Mutating an antibody against an Ekhidna toxin

The site on this toxin from Ekhidna poses a mixed chemical problem. Its helices set acidic side chains beside aromatic and aliphatic ones, while nearby strands offer arginines and more hydrophobic surface. A binder must suit both kinds of charge, and every polar group it takes away from water needs a new partner.

Target sequence: MGLNEGYILSEPAENDLDDIFFYSLQYGDKPAVDYQEKLISTFKRLGKYPNSGITRDDIRKGLRQTISEKHAIFYRIRDGYVFILRILHHSRDVERYF

Starting antibody Fv: VH: QVQLQESGPGLVKPSETLSLTCTVSGGSRYSEPSKRGWIRQPPGKGLEWIGSISFIGNTIYNPSLKSRVTISVDTSKNQFSLKMNSMTAADTAVYYCARLSRFNDSSDPTITIRVFEYWGQGTLVTVSS VL: QSALTQPPSVSGAPGQRVAISCTGSSADIDSIIYFHWYQQLPRTAPKLLIYGNSNRPSGVPDRFSGSQSGTSASLVITGLQPEDEADYFCQSTDTFNGLHVFGTGTKVTVL

Predicted structure:
Amino acid sequence: MGLNEGYILSEPAENDLDDIFFYSLQYGDKPAVDYQEKLISTFKRLGKYPNSGITRDDIRKGLRQTISEKHAIFYRIRDGYVFILRILHHSRDVERYF
Amino acid sequence: QVQLQESGPGLVKPSETLSLTCTVSGGSRYSEPSKRGWIRQPPGKGLEWIGSISFIGNTIYNPSLKSRVTISVDTSKNQFSLKMNSMTAADTAVYYCARLSRFNDSSDPTITIRVFEYWGQGTLVTVSS
Amino acid sequence: QSALTQPPSVSGAPGQRVAISCTGSSADIDSIIYFHWYQQLPRTAPKLLIYGNSNRPSGVPDRFSGSQSGTSASLVITGLQPEDEADYFCQSTDTFNGLHVFGTGTKVTVL
Repeated sequence: MGLNEGYILSEPAENDLDDIFFYSLQYGDKPAVDYQEKLISTFKRLGKYPNSGITRDDIRKGLRQTISEKHAIFYRIRDGYVFILRILHHSRDVERYF
Repeated sequence: QVQLQESGPGLVKPSETLSLTCTVSGGSRYSEPSKRGWIRQPPGKGLEWIGSISFIGNTIYNPSLKSRVTISVDTSKNQFSLKMNSMTAADTAVYYCARLSRFNDSSDPTITIRVFEYWGQGTLVTVSS
Repeated sequence: QSALTQPPSVSGAPGQRVAISCTGSSADIDSIIYFHWYQQLPRTAPKLLIYGNSNRPSGVPDRFSGSQSGTSASLVITGLQPEDEADYFCQSTDTFNGLHVFGTGTKVTVL
């Protein structure tokens, strides 16, 4: 998904997205859909502007980060594409995932 | 206990589209997000993964088949489907639907492993004029 | 995508040890590859035997074990029994891109 828009979701990021949507359903179908659309909109913006996120080389060389709502989106740029690596709640200890 | 059952025609003419449905029963729709997939096996030969679909509908396809495969879900009926265009005799096979279970790596719990744990019984699809 | 390579057949007498190799996977720098094994009895669907290289699902005897070395995997059956006569398939999963690749299959014959 997102290949035509300059981004690719990794399997871990796809699992994160599924988990976020599943968790959000407890607040209703519409809030879950709205939140997912905000995340996807951010992926599209990253695909268009790959360097817009901050660098996080302190965690892993080449790692970048941007924030969408309550989640940090971690990605890298490879072969002209943005690879979404993880979508982690901002309270998480990021270094465990990298 | 989760059960899967394939349904659809057993005979398809060359160049036509295969359409199969998998019905899932015995599981909870709210227990965890699940992934689902299709695998095929030509008679007397090995297994070939066709594609998978995530809980929210994201698809990943075997690159060798991607141009002619579509997998979709209907959560209201606990079903997911396979469409494969331009069938040829080489596509004659038993087609299995499956559900992927989620496991964490024992040495690194932040790594999720998706594994084909639950399989349908399979349905033979023959492509013949 | 090429299938993973397995020997076409292996055989052993009851009580013996057999091993099945699985080779041919490749990994991207971002990829972590895991291997799984399935047992397939005649005219039945595959049954998960080993997942995540070495883990056994509940109900699978401990005489079945799996391991990984580099881009290769191995299934070992100790104490071979007549009911172990089946086809065995390895399968790799790339946990980064979600792609799955099955092996060519191995027929285990119990003499």

All structures and binding effects described here are predicted rather than measured. Antibody residues are marked HC (heavy chain) or LC (light chain) and numbered sequentially along each chain; unmarked residues belong to the toxin. Each step mutates the incumbent, the best design so far.

In the starting model, HC Lys35 forms salt bridges with Glu11 and Glu14, and HC Arg102 with Asp19. HC Pro33, HC Phe55 and HC Ile56 cover the helix around Phe21 and Phe22, while LC Asp28 and LC Asp30 face the toxin's arginines.

1. Seemingly, the variant with HC Arg102Tyr and LC Thr95Met has a far lower predicted affinity than the incumbent. HC Arg102 pairs with Asp19, whereas LC Thr95 only grazes Glu11 and Pro12. Losing the positive charge is a plausible cause, but the variant yields no reliable pose, and the two effects cannot be separated. Neither mutation is kept.

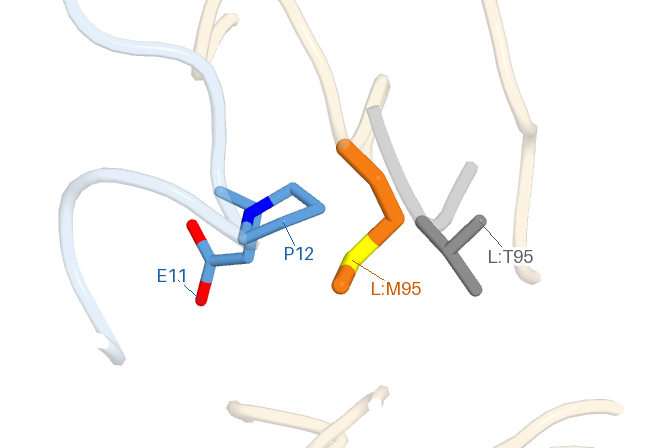
LC Thr95Met beside Glu11 and Pro12, with the old side chain gray, the new one orange and toxin residues blue. The close-ups each come from a single predicted structure, whose polar contacts are dashed; some don't hold up in repeat predictions, and the text doesn't count them.

2. HC Gly57Glu seems to leave predicted affinity about intact. Neither residue makes lasting contact with the toxin, which may be why the added charge is tolerated. HC Phe55 loses its contact with Asp18 at no evident cost. The incumbent stays.

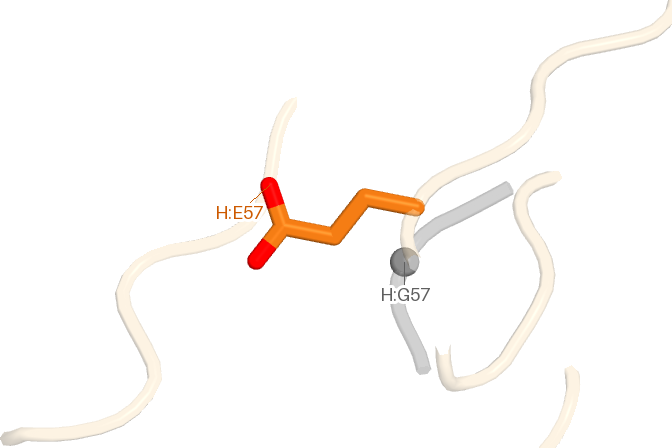
HC Gly57Glu, with no toxin residue close enough to draw.

3. Introduce HC Asn58Lys and what you get is a decline in predicted binding. The asparagine rests against Glu14; the lysine merely brushes Glu14 and Leu9, although HC Ser54 gains a hydrogen bond to Glu14. With no salt bridge formed, the new charge may lose water without compensation. The mutation is dropped.

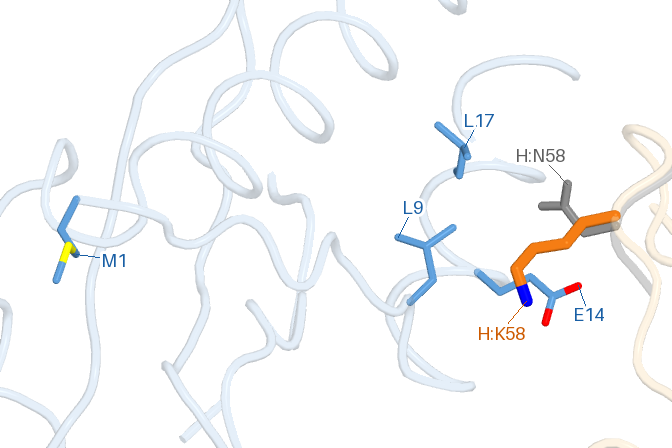
HC Asn58Lys near Leu9, Glu14 and Leu17.

4. Flagging HC Lys35His with HC Arg102Lys: probably far looser than the incumbent, by prediction. The original residues bridge to Glu11, Glu14 and Asp19, and HC Lys35 also hydrogen-bonds to Asn15. Histidine is mostly neutral and lysine is shorter than arginine, so either could disrupt this network, but there is no dependable pose to check. Both are discarded.

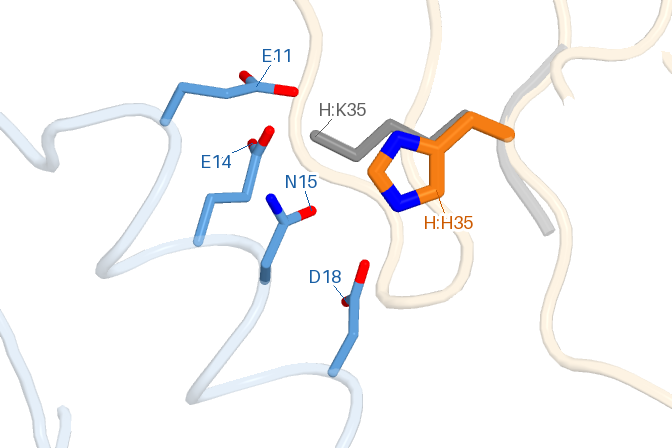
HC Lys35His, laid onto the earlier design's pose, with Glu11, Glu14, Asn15 and Asp18.

5. The short version for HC Ser31Asn: likely no change in modelled binding. Both small polar side chains only skim Phe22, so little appears to be at stake. The serine remains.

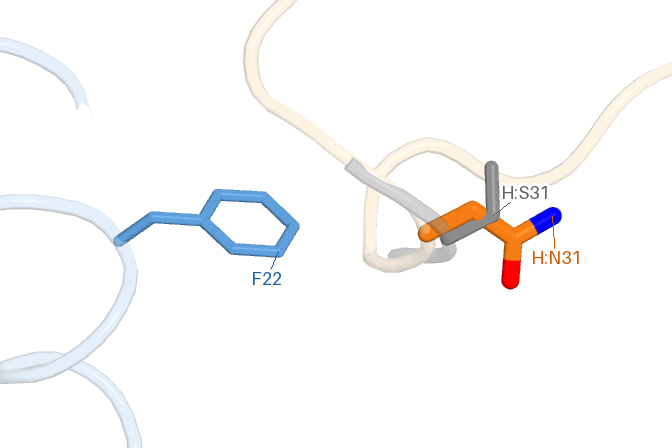
HC Ser31Asn beside Phe22.

6. Compared with the incumbent, the variant with HC Asn58Val and HC Arg102His seemingly has far lower computed affinity. The mutations replace partners of Glu14 and Asp19, and the complex cannot be placed with confidence. Three poorly faring variants now share the loss of HC Arg102, which suggests that its salt bridge matters, though each carries a second mutation. The starting design stands.

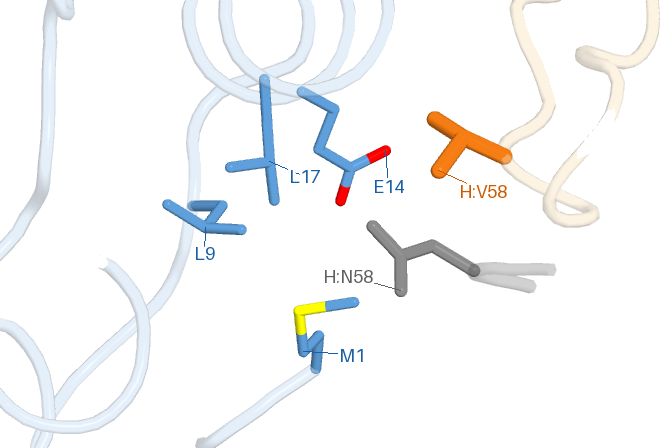
HC Asn58Val near Leu9, Glu14 and Leu17.

7. HC Asn58Leu seems to enhance predicted affinity. Leucine lies against Glu14 as asparagine does, and HC Ser54 gains a hydrogen bond to Asp18. A nonpolar side chain may cover the glutamate's carbon stem at a lower desolvation cost than an amide or a charged lysine. This variant becomes the incumbent.

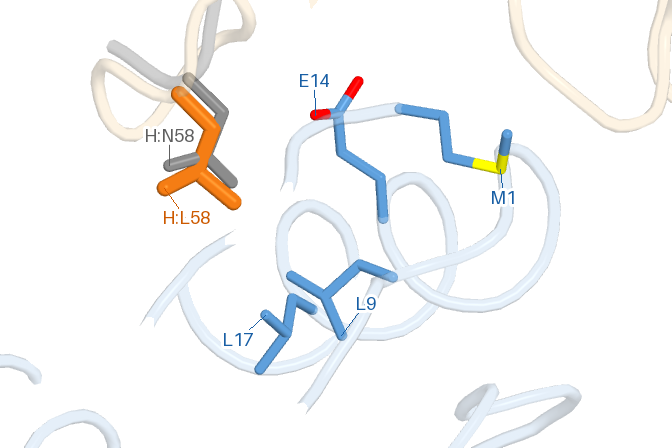
HC Asn58Leu near Leu9, Glu14 and Leu17.

8. Introduce LC Ile29Glu with LC Phe96Leu and you get an improvement in modelled binding. LC Glu29 gives up the isoleucine's faint contact with Arg78. LC Leu96 retains the backbone hydrogen bond with Glu11 and the packing against Phe83, but no longer covers Ser10 or Leu85. These contacts do not explain the gain, though longer-range attraction between the glutamate and the toxin's arginines might contribute. Both mutations carry forward.

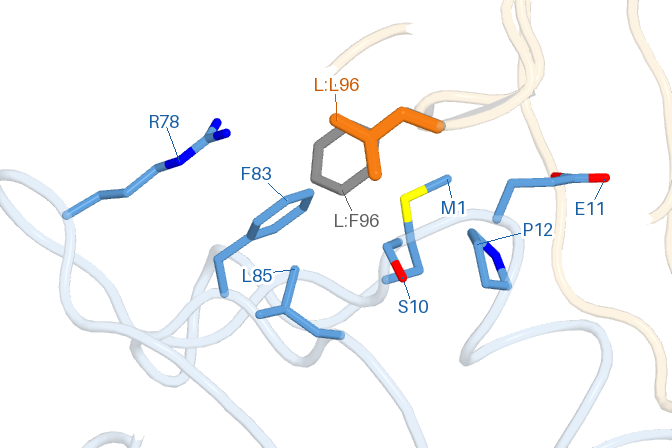
LC Phe96Leu among Ser10, Glu11, Phe83 and Leu85.

9. Flagging LC Asp30Val: predicted to be looser than the incumbent. The aspartate forms a salt bridge with Arg76, while valine finds no stable partner. This basic patch probably favors a carboxylate, and the aspartate stays.

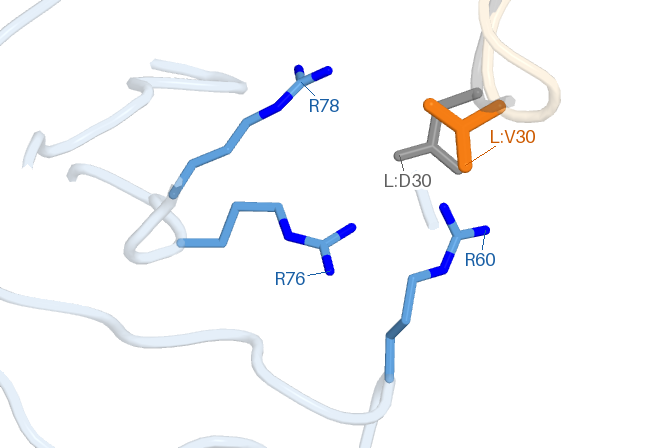
LC Asp30Val with Arg60, Arg76 and Arg78.

10. The short version for HC Ser54Lys: much worse binding is expected. Serine simply sits against Glu14; lysine adds a hydrogen bond to that residue's backbone and a salt bridge with Asp18. Contacts with Leu25 and Ile40 appear elsewhere, yet HC Pro33 and HC Phe55 lose Phe22, and HC Ile56 loses Leu17. The long side chain may win its salt bridge by displacing more valuable packing. It is rejected.

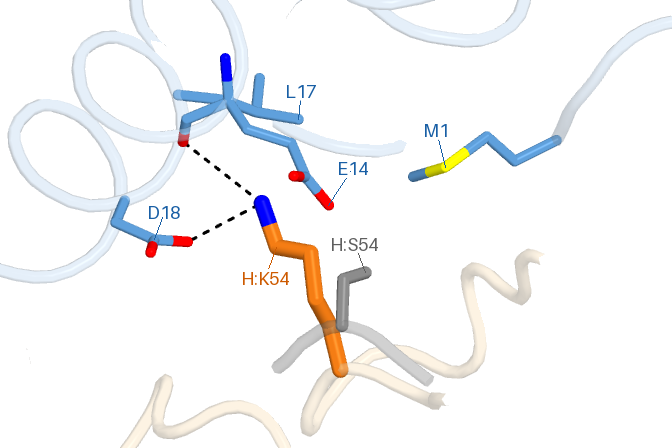
HC Ser54Lys with Glu14, Leu17 and Asp18, the old binder laid onto the new pose.

11. Seemingly, the HC Pro33Tyr variant's computed affinity is far below the incumbent's. Proline fits against Asp18 and Phe22, whereas tyrosine meets Phe21 and Phe22. HC Arg29 gains a salt bridge with the toxin's Asp29, but HC Phe55 leaves Phe22, and HC Ile56 leaves Leu17 and Phe21. The bulky ring plausibly shifts these residues off the helix. Proline is retained.

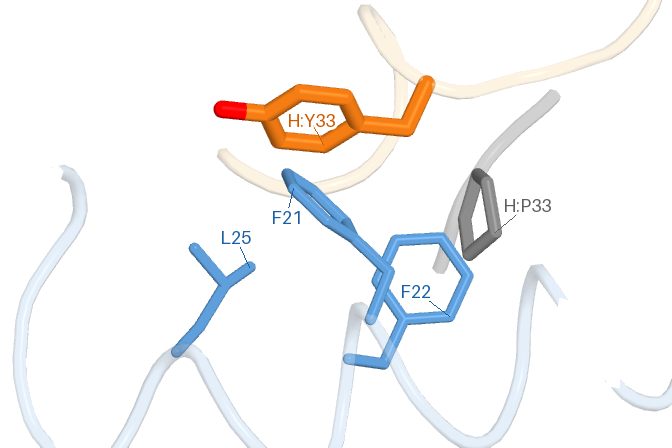
HC Pro33Tyr with Phe21, Phe22 and Leu25, the old binder laid onto the new pose.

12. HC Ser31Phe with HC Pro33Ile seems to diminish predicted affinity sharply. HC Phe31 lacks even the serine's light touch on Phe22, and HC Ile33 keeps Phe22 but not Asp18. Again HC Phe55 loses Phe22 and HC Ile56 loses Phe21. The resemblance to step 11 suggests that proline's compact, rigid ring matters, although HC Phe31 may share the blame. Neither is kept.

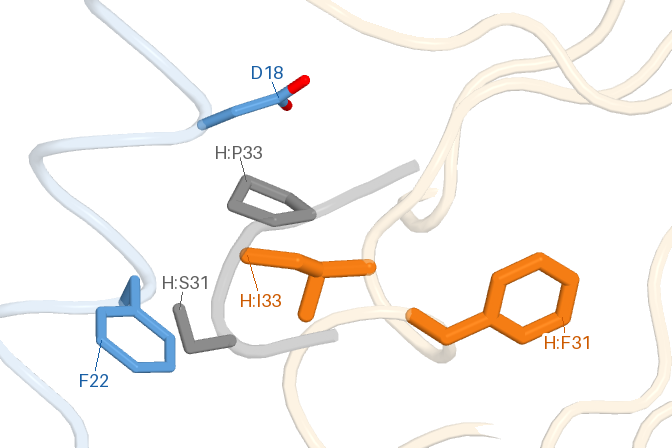
HC Pro33Ile and HC Ser31Phe with Asp18 and Phe22, the old binder laid onto the new pose.

13. Introduce LC Gly98Gln and the result is an improvement in predicted binding. Glycine scarcely reaches Glu11. Glutamine lies along Ser10, Glu11 and Glu14, hydrogen-bonding to Glu14 and the Leu9 backbone, while HC Arg114 gains contact with Glu11. The new side chain appears to fill vacant space and satisfy polar groups as it does so. It joins the incumbent.

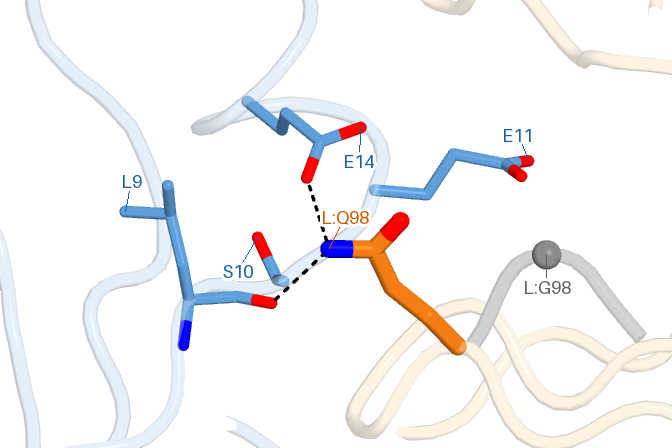
LC Gly98Gln with Leu9, Ser10, Glu11 and Glu14.

14. Flagging HC Leu58Tyr with LC Asn97Thr: probably tighter than the incumbent, as modelled. By now HC Leu58 only grazes Leu9, Glu14 and Leu17. Tyrosine packs along the strand at Tyr7, Ile8 and Leu9 and hydrogen-bonds to the Leu9 backbone. LC Thr97, like the asparagine, just brushes Ile8 and Phe83. The contacts change mainly at the tyrosine, but neither mutation is tested alone. Both carry forward.

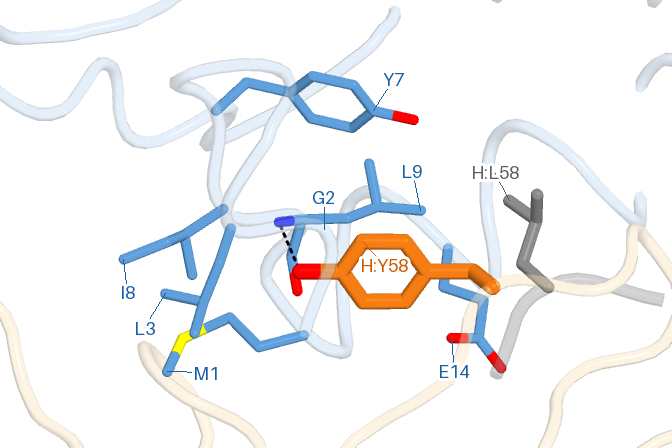
HC Leu58Tyr with Tyr7, Ile8, Leu9 and Glu14.

15. The short version for HC Ile60Phe with HC Arg114Tyr: likely worse binding in the model. HC Phe60 trades a marginal contact with Met1 for equally marginal ones with Ile8, Leu9 and Glu14. HC Tyr114 still engages Glu11 and Asn15, but the salt bridge with Asp18 becomes a hydrogen bond. Other contacts with the acidic helix rearrange, several being gained, while HC Ile56 loses Gln36 and Ile40. The lost charge or the lost packing could be responsible. The incumbent holds.

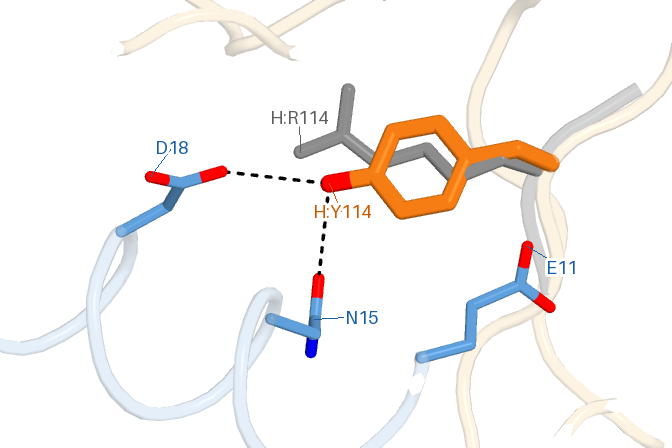
HC Arg114Tyr with Glu11, Asn15 and Asp18.

16. Seemingly, the HC Glu32Arg variant's predicted affinity is about the same as the incumbent's. Glutamate hardly touches Phe22, and arginine has no persistent contact. HC Pro33 loses Phe22 and HC Lys35 loses its hold on Glu14, so the contacts do not readily explain the even result. The mutation is not adopted.

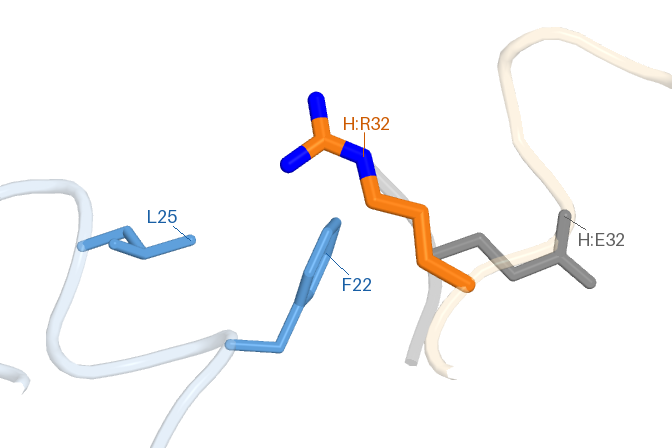
HC Glu32Arg near Phe22 and Leu25.

The best design is the one from step 14, predicted to bind far better than the start and with a confidently modelled interface. It carries HC Asn58Tyr, LC Ile29Glu, LC Phe96Leu, LC Asn97Thr and LC Gly98Gln.

Final sequence: VH: QVQLQESGPGLVKPSETLSLTCTVSGGSRYSEPSKRGWIRQPPGKGLEWIGSISFIGYTIYNPSLKSRVTISVDTSKNQFSLKMNSMTAADTAVYYCARLSRFNDSSDPTITIRVFEYWGQGTLVTVSS VL: QSALTQPPSVSGAPGQRVAISCTGSSADEDSIIYFHWYQQLPRTAPKLLIYGNSNRPSGVPDRFSGSQSGTSASLVITGLQPEDEADYFCQSTDTLTQLHVFGTGTKVTVL

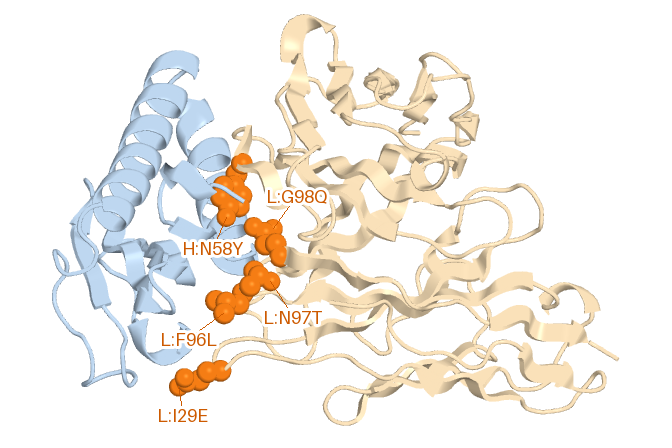
The final complex, with the toxin pale blue, the antibody pale orange and side chains that differ from the start as orange spheres.

Against this toxin, the predictions favor matching each charged patch: HC Lys35, HC Arg102 and HC Arg114 opposite Glu14, Asp19 and Asp18, and LC Asp28 and LC Asp30 opposite the cluster of Arg60, Arg76 and Arg78. They favor compact HC Pro33 against Phe22, hydrophobic HC Phe55 and HC Ile56 against Phe21 and Leu17, and LC Leu96 against Phe83. Around Leu9, they favor neutral side chains that both pack and hydrogen-bond to the backbone, as HC Tyr58 and LC Gln98 do.

They argue against bulk in place of HC Pro33, lysine at HC positions 54 or 58, and loss of the LC Asp30 charge. Replacing the three basic HC residues also looks costly, although that evidence comes only from paired mutations. A new salt bridge is not expected to pay if it comes at the expense of packing on the helix.